# Side-chain swaps in an antibody Fv against a Phenylobacterium DUF4180 protein

The starting design was an antibody Fv set against a largely helical surface of a DUF4180 domain-containing protein from Phenylobacterium. All structures and binding outcomes here were computed, and none was measured.

Target sequence: MSRRPTILSGVPVLVLADLPGRGDATDIVGAALEVGARWIALGADRLPGGFLDLSTGVAGEIAQKCVNYGVGLAVLGDLSAAAERLAPLRDWMRESNRGRHVWFLADEAELAVQLASKAEG

Starting design: VH: EVQLVESGGGLVKPGGSLRLSCAASGFTINGKILSWVRQTPEKRLEWVATIPPYGGLTYFPDSVQGRFTISRDNAKNSLYLQMNSLRAEDTAVYYCARSKFPKYGIVISSWGQGTTVTVSS VL: DIVMTQTPLSLSVTPGQPASISCKSSQSVLSSGGNSELNWYLQKPGQSPQLLIYLASNRASGVPDRFSGSGSGTDFTLKISRVEAEDVGVYYCLQDYTPSLTFGGGTKVEIK

Here is the predicted structure of the unmutated complex.
Amino acid sequence: MSRRPTILSGVPVLVLADLPGRGDATDIVGAALEVGARWIALGADRLPGGFLDLSTGVAGEIAQKCVNYGVGLAVLGDLSAAAERLAPLRDWMRESNRGRHVWFLADEAELAVQLASKAEG
Amino acid sequence: EVQLVESGGGLVKPGGSLRLSCAASGFTINGKILSWVRQTPEKRLEWVATIPPYGGLTYFPDSVQGRFTISRDNAKNSLYLQMNSLRAEDTAVYYCARSKFPKYGIVISSWGQGTTVTVSS
Amino acid sequence: DIVMTQTPLSLSVTPGQPASISCKSSQSVLSSGGNSELNWYLQKPGQSPQLLIYLASNRASGVPDRFSGSGSGTDFTLKISRVEAEDVGVYYCLQDYTPSLTFGGGTKVEIK
């Protein structure tokens, strides 16, 4: 295995530099499961095409696979400009951050804090 | 060398309960997506339950929702299906199945030999 | 639920001749990344199902190249270029696009 997860607050996280395969939900979640990661961290600048436009179904498809397989997705970076412009995205980001499967966070430090606060099982 | 061996099937009256077991060998179930699939007397295949590897949501079709429970014991390398309030329609051969993580996806790839459940007055 | 319709229900084939099996889904099973989440399984007599094709067109390990899958979205085909005696059994398609997995009704392949 050439890729190893990073441990954040006791949780194995796969930090993706590049999208695996075609970058669809199954490829992303499958990559995490292959290396034993429970979370994926993906830079906001590395999102699959169409992710931020909710009408494309890209984000919904990824979120659904994350729920299906118990793997979390953390989108790391500044999406404030997109959220200001796209009310559906802003609303979804807020609702997702209240959940356990998809989070929109500034960086890995914030991810570690969020993982610690929700690590109860 | 990968093996899945189901047990616990039998004859039961409607309204009764059974617990099926699936013992895995040649791989560890920890980190794997596991499922139960049944084959009716008419030779139709019907998915029954899925359990993700890391405490994610278990999934069931409407026909068994609320009556069946899926669980795993990673230390015993075993998968379980608890079936309650059994109906004649639950009569089938029950297979346990493992998903493999091929390069481009997640797919059910390994099946056990099956155990027969007959629900009859 | 996504309904998977297989045709024909049965197929009787002269050894060495081709066979073709259709699977149609009631909704698209095409992911945003271009993957059709459609698999094919063979259940030989007296055996449990075994994987033949995944993601519509990829052969599983050990599956002979006489088996091929094609199609996208809603319409899928499994072809056997030259049917051999060991290919007899019931073929099933499966969509795993949604968490509510659904199988086709099966196609029985026999040798004439």

Residues were numbered sequentially along each chain, without an antibody numbering scheme. Heavy Ile33, Pro52, Tyr54, Phe101 and Ile106 covered a mostly nonpolar patch around target Gly30, Leu33 and Tyr69. Light CDR-L1 made polar contacts with target Arg22, Asp24, Thr26, Glu61 and Lys65. Each round tested one swap on the incumbent, the best design up to that point.

## Round 1: heavy isoleucine 106 to glutamate

Heavy Ile106, in CDR-H3, lay against target Thr26, Gly30 and Tyr69. With glutamate there, the model expected binding to fall, and the incumbent stayed. The variant could not be placed reliably, but burying a carboxylate on this uncharged surface was probably costly.

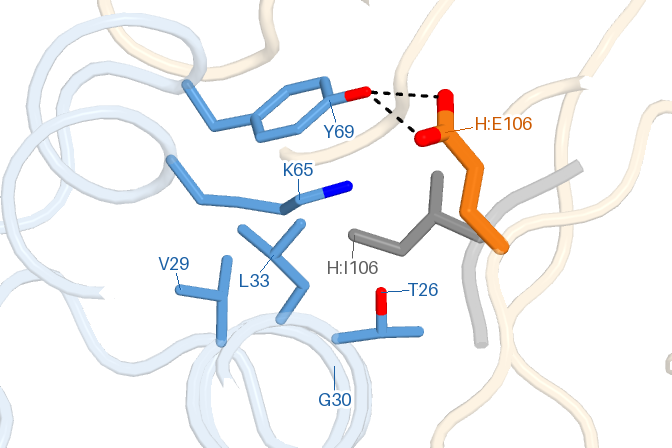
Heavy isoleucine 106 (gray) to glutamate (orange), with target residues in blue, including Thr26, Gly30 and Tyr69. Throughout, dashed lines are the polar contacts of just the one model drawn; the description keeps to bonds found in a majority of the models.

## Round 2: heavy isoleucine 106 to tryptophan

The same isoleucine, resting on target Thr26, Gly30 and Tyr69, was swapped for the largest aromatic side chain. Predicted binding dropped sharply, and the swap was discarded. No dependable pose emerged, though the fused rings may have been the wrong shape for the site.

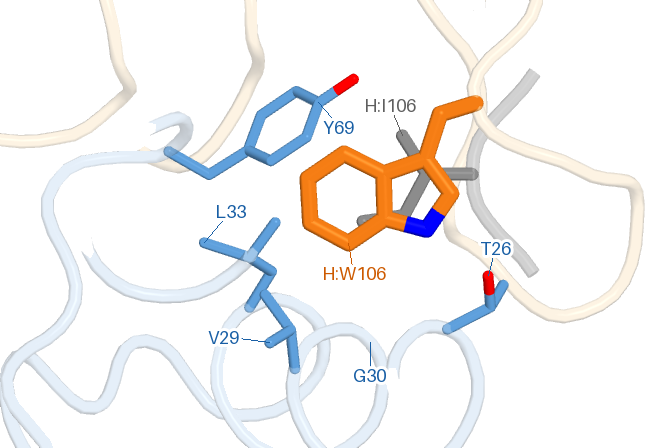
Heavy isoleucine 106 to tryptophan, with target Thr26, Val29, Gly30, Leu33 and Tyr69.

## Round 3: light glutamate 37 to asparagine

Light Glu37, in CDR-L1, formed a hydrogen bond with target Thr26 and a salt bridge with Lys65, while lying near the like-charged Asp24. The computed outcome was a gain, and the variant became the incumbent.

Asn37 only grazed target Thr26. Elsewhere, heavy Phe101 reached target Gly30 and light Asn35 settled against target Asp24. Relief of repulsion, together with this added packing, apparently outweighed the lost salt bridge.

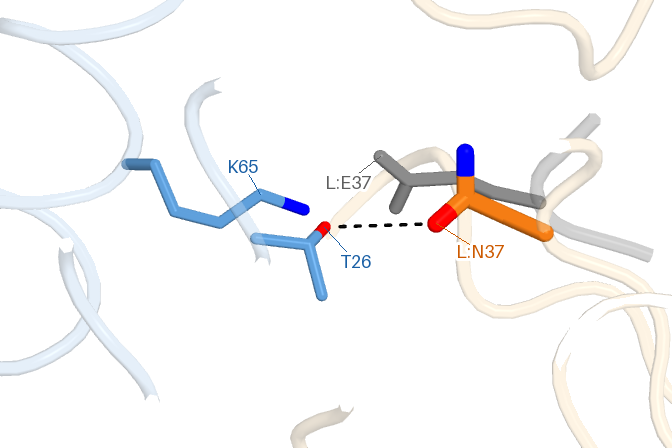
Light glutamate 37 to asparagine, with target Thr26 and Lys65.

## Round 4: heavy proline 53 to alanine

Heavy Pro53, in CDR-H2, contacted target Leu33 and Tyr69. The alanine variant was predicted to bind far less strongly than the incumbent and was set aside. Its placement was uncertain, but alanine offered less nonpolar surface and may have loosened a loop that proline held in shape.

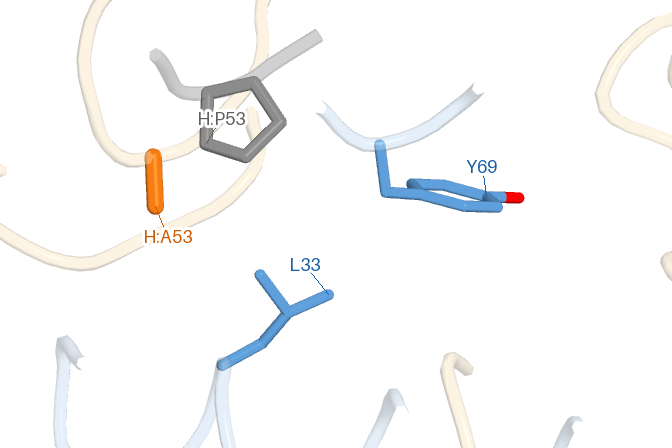
Heavy proline 53 to alanine, with target Leu33 and Tyr69.

## Round 5: heavy phenylalanine 101 to tyrosine

In the incumbent, heavy Phe101 of CDR-H3 rested on target Gly30 and Glu34. For tyrosine, the model expected binding to rise, and the swap was carried forward.

Tyr101 kept those contacts and added target Leu33. No new hydrogen bond appeared, so the benefit probably came from better seating on the helix, with a hydroxyl that suited the polar edge of the patch.

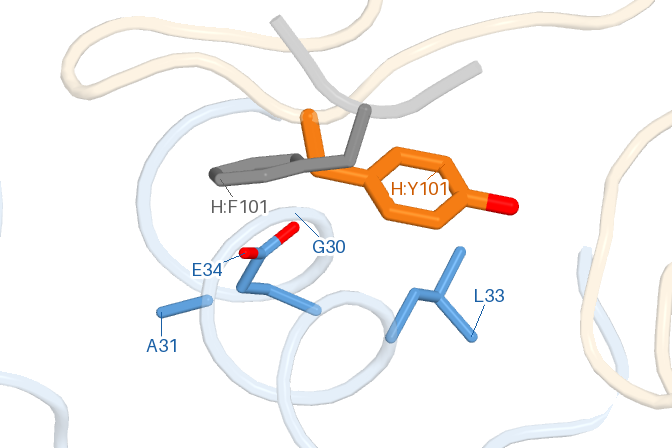
Heavy phenylalanine 101 to tyrosine, with target Gly30, Ala31, Leu33 and Glu34.

## Round 6: heavy glycine 105 to serine

Heavy Gly105, in CDR-H3, made a backbone hydrogen bond to target Asp27. Given serine, modelled binding dropped steeply, and the incumbent stood.

Ser105 lacked that bond and merely brushed target Thr26, while heavy Tyr101 left target Gly30. New contacts from heavy Tyr104 to target Asp27 and light Gly34 to target Arg22 did not compensate. The loop may have needed glycine's small size or backbone freedom.

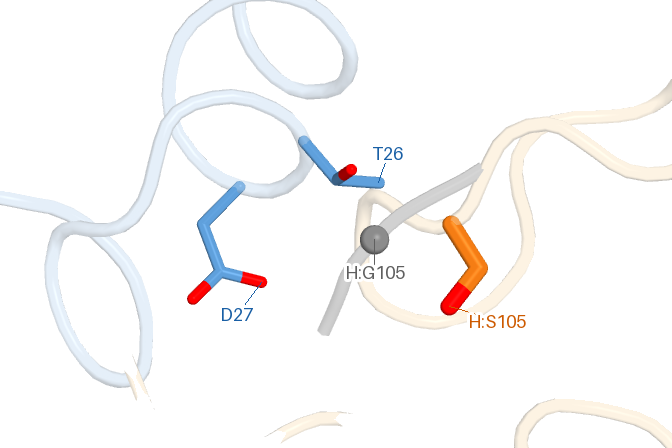
Heavy glycine 105 to serine, with target Thr26 and Asp27.

## Round 7: heavy isoleucine 106 to serine

Heavy Ile106 now touched target Thr26, Val29, Gly30 and Tyr69. The predicted outcome for serine was a large loss, and isoleucine was retained.

Ser106 found no stable partner and the pose shifted, separating heavy Tyr54, Tyr101 and Tyr104 from target Leu33, Glu34 and Gly21, respectively. This suggested that nonpolar bulk at heavy position 106 anchored the surrounding loops.

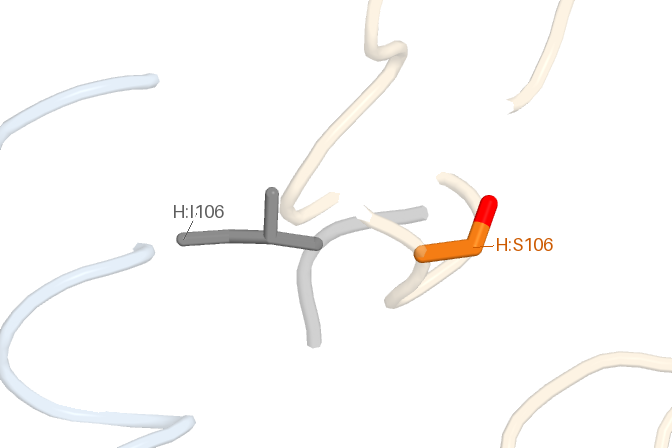
Heavy isoleucine 106 to serine, with the earlier binder superimposed on the variant's pose and no target residues drawn.

## Round 8: light serine 31 to glutamate

Light Ser31, in CDR-L1, was hydrogen-bonded to target Asp24. The glutamate variant was predicted to bind more strongly than the incumbent and replaced it.

Glu31 packed against target Asp24 and Thr26 and accepted hydrogen bonds from the backbone of Ala25 and Thr26. Exposed amides at the start of a helix suit a carboxylate, which probably offset the nearby negative charges of target Asp24 and Glu61.

The heavy chain also adjusted. Its Tyr59 bonded to the target Asn68 backbone, and its Tyr104 moved from target Gly21 to Pro20 and Asp27. Heavy Tyr54 left target Leu33, and heavy Gly105 lost its bond to target Asp27, so that bond was evidently dispensable.

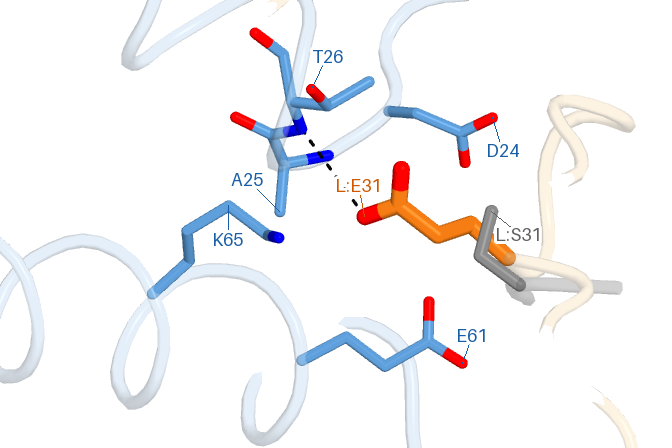
Light serine 31 to glutamate, with target Asp24, Ala25, Thr26, Glu61 and Lys65.

## Round 9: heavy tyrosine 104 to lysine

Heavy Tyr104, in CDR-H3, lay across target Pro20, Asp27 and Ala31. For lysine, the model expected binding to hold, and the incumbent was kept.

Lys104 only skimmed target Gly21 and Asp27, forming no salt bridge, while heavy Gly105 regained its bond to target Asp27. Either the ring had contributed little or the restored bond balanced its loss.

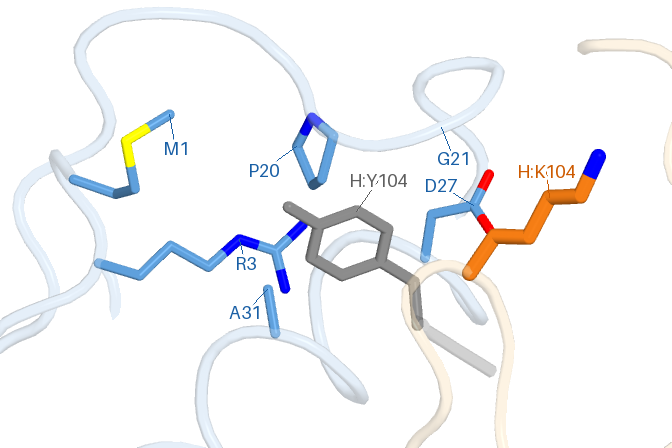
Heavy tyrosine 104 to lysine, with target residues including Pro20, Gly21, Asp27 and Ala31.

## Round 10: heavy isoleucine 106 to tyrosine

At this stage heavy Ile106 contacted target Val29, Gly30 and Tyr69. Given tyrosine, computed binding stayed about level, and the swap was not adopted.

Tyr106 packed against target Thr26, Val29 and Tyr69. Heavy Tyr104 gained target Gly21, and light Tyr97 made a backbone hydrogen bond to target Lys65. A single ring apparently supplied suitable nonpolar surface, so the earlier tryptophan result may have reflected shape as much as size.

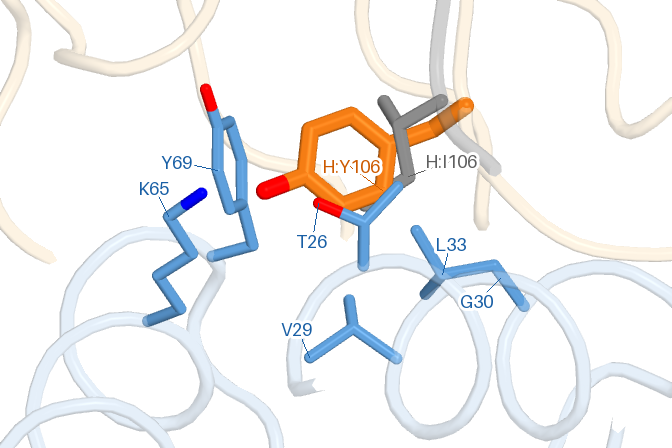
Heavy isoleucine 106 to tyrosine, with target residues including Thr26, Val29, Gly30 and Tyr69.

## Round 11: heavy proline 52 to glutamine

Heavy Pro52, in CDR-H2, rested on target Tyr69. The modelled outcome for glutamine was a gain over the incumbent, and the swap was retained.

Gln52 preserved that packing and added a hydrogen bond to the target Asn68 backbone, which proline's side chain could not supply. That bond plausibly outweighed the loss of heavy Pro53's contacts with target Leu33 and Tyr69. Pro53 may therefore have mattered more for loop shape than for packing.

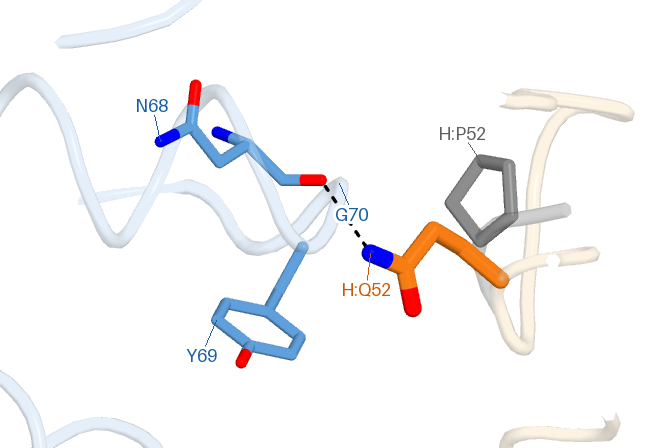
Heavy proline 52 to glutamine, with target Asn68, Tyr69 and Gly70.

## Round 12: heavy leucine 57 to isoleucine

Heavy Leu57, in CDR-H2, made only glancing contact with target Val67, Asn68, Tyr69 and Gly70. The isoleucine variant was predicted to bind about as strongly as the incumbent, which remained.

Ile57 sat just as loosely, so moving a methyl branch probably mattered little. Heavy Tyr54 lost its hydrogen bond to the target Gly36 backbone without evident cost.

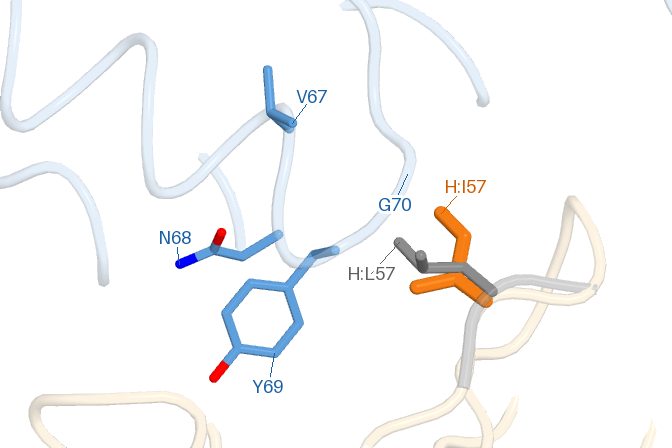
Heavy leucine 57 to isoleucine, with target Val67, Asn68, Tyr69 and Gly70.

## Round 13: light glycine 33 to asparagine

Light Gly33, in CDR-L1, bonded to target Asp24 through its backbone. For asparagine, the model expected binding to fall sharply, and glycine was kept. With no trustworthy pose, the cause remained uncertain, but a side chain may have crowded the loop around target Asp24.

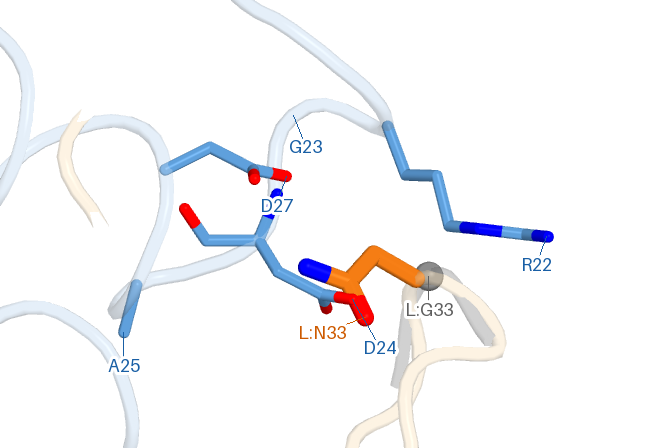
Light glycine 33 to asparagine, superimposed on the earlier design's pose, with target Arg22, Gly23, Asp24, Ala25 and Asp27.

## Round 14: light glycine 34 to glutamine

Light Gly34, in CDR-L1, also made a backbone hydrogen bond to target Asp24. Given glutamine, predicted binding dropped, and the swap was rejected.

Gln34 kept that bond and added a backbone bond to target Arg22. However, heavy Tyr104 traded target Pro20, Asp27 and Ala31 for Gly21. Because lysine had replaced that ring without penalty, these contacts did not fully explain the loss, and strain in the light loop may have contributed.

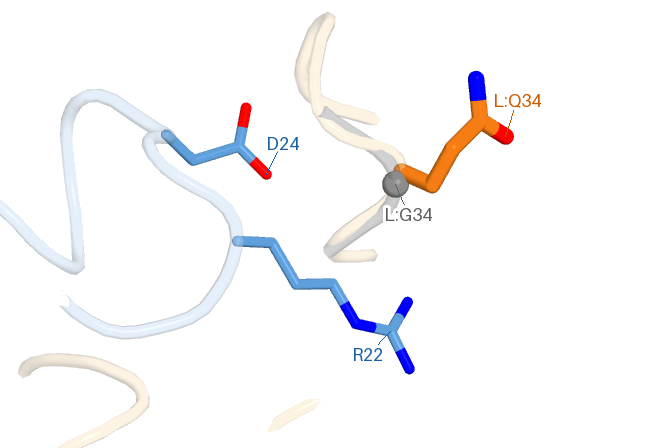
Light glycine 34 to glutamine, with target Arg22 and Asp24.

## The final design and the target's preferences

The best design came from round 11 and carried light Asn37, heavy Tyr101, light Glu31 and heavy Gln52. It was predicted to bind far more strongly than the starting design, with a confidently modelled interface. In that model, light Glu31 also formed a salt bridge with target Lys65, and light Asn37 bonded to target Thr26.

Final design: VH: EVQLVESGGGLVKPGGSLRLSCAASGFTINGKILSWVRQTPEKRLEWVATIQPYGGLTYFPDSVQGRFTISRDNAKNSLYLQMNSLRAEDTAVYYCARSKYPKYGIVISSWGQGTTVTVSS VL: DIVMTQTPLSLSVTPGQPASISCKSSQSVLESGGNSNLNWYLQKPGQSPQLLIYLASNRASGVPDRFSGSGSGTDFTLKISRVEAEDVGVYYCLQDYTPSLTFGGGTKVEIK

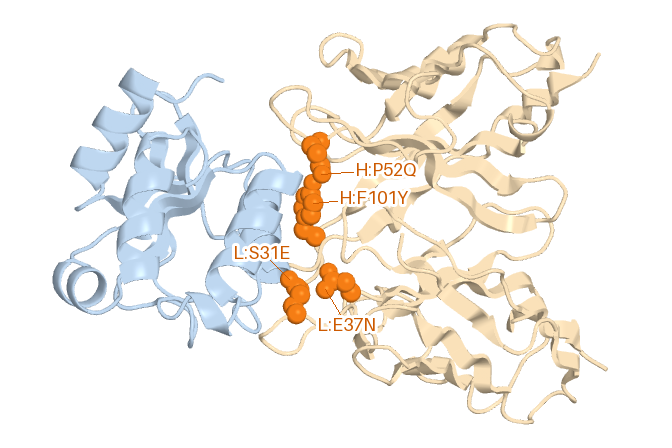
The final complex, with the target pale blue, the binder pale orange and side chains that differ from the start as orange spheres.

On the target's nonpolar patch of Val29, Gly30, Leu33 and Tyr69, the predictions favored isoleucine or tyrosine at heavy 106, flanked by heavy Ile33 and Tyr101. They also favored polar side chains that reached the target backbone: glutamine at heavy 52 for Asn68, and glutamate at light 31 for Ala25 and Thr26. Around target Asp24, they preferred a glycine-rich light loop offering backbone hydrogen bonds, with neutral asparagine at light 37.

Heavy 57 and 104 tolerated the swaps tried. The predictions argued against glutamate, serine or tryptophan at heavy 106, and against the tested replacements of heavy Pro53, heavy Gly105, light Gly33 and light Gly34, which probably maintained the shapes of the binding loops.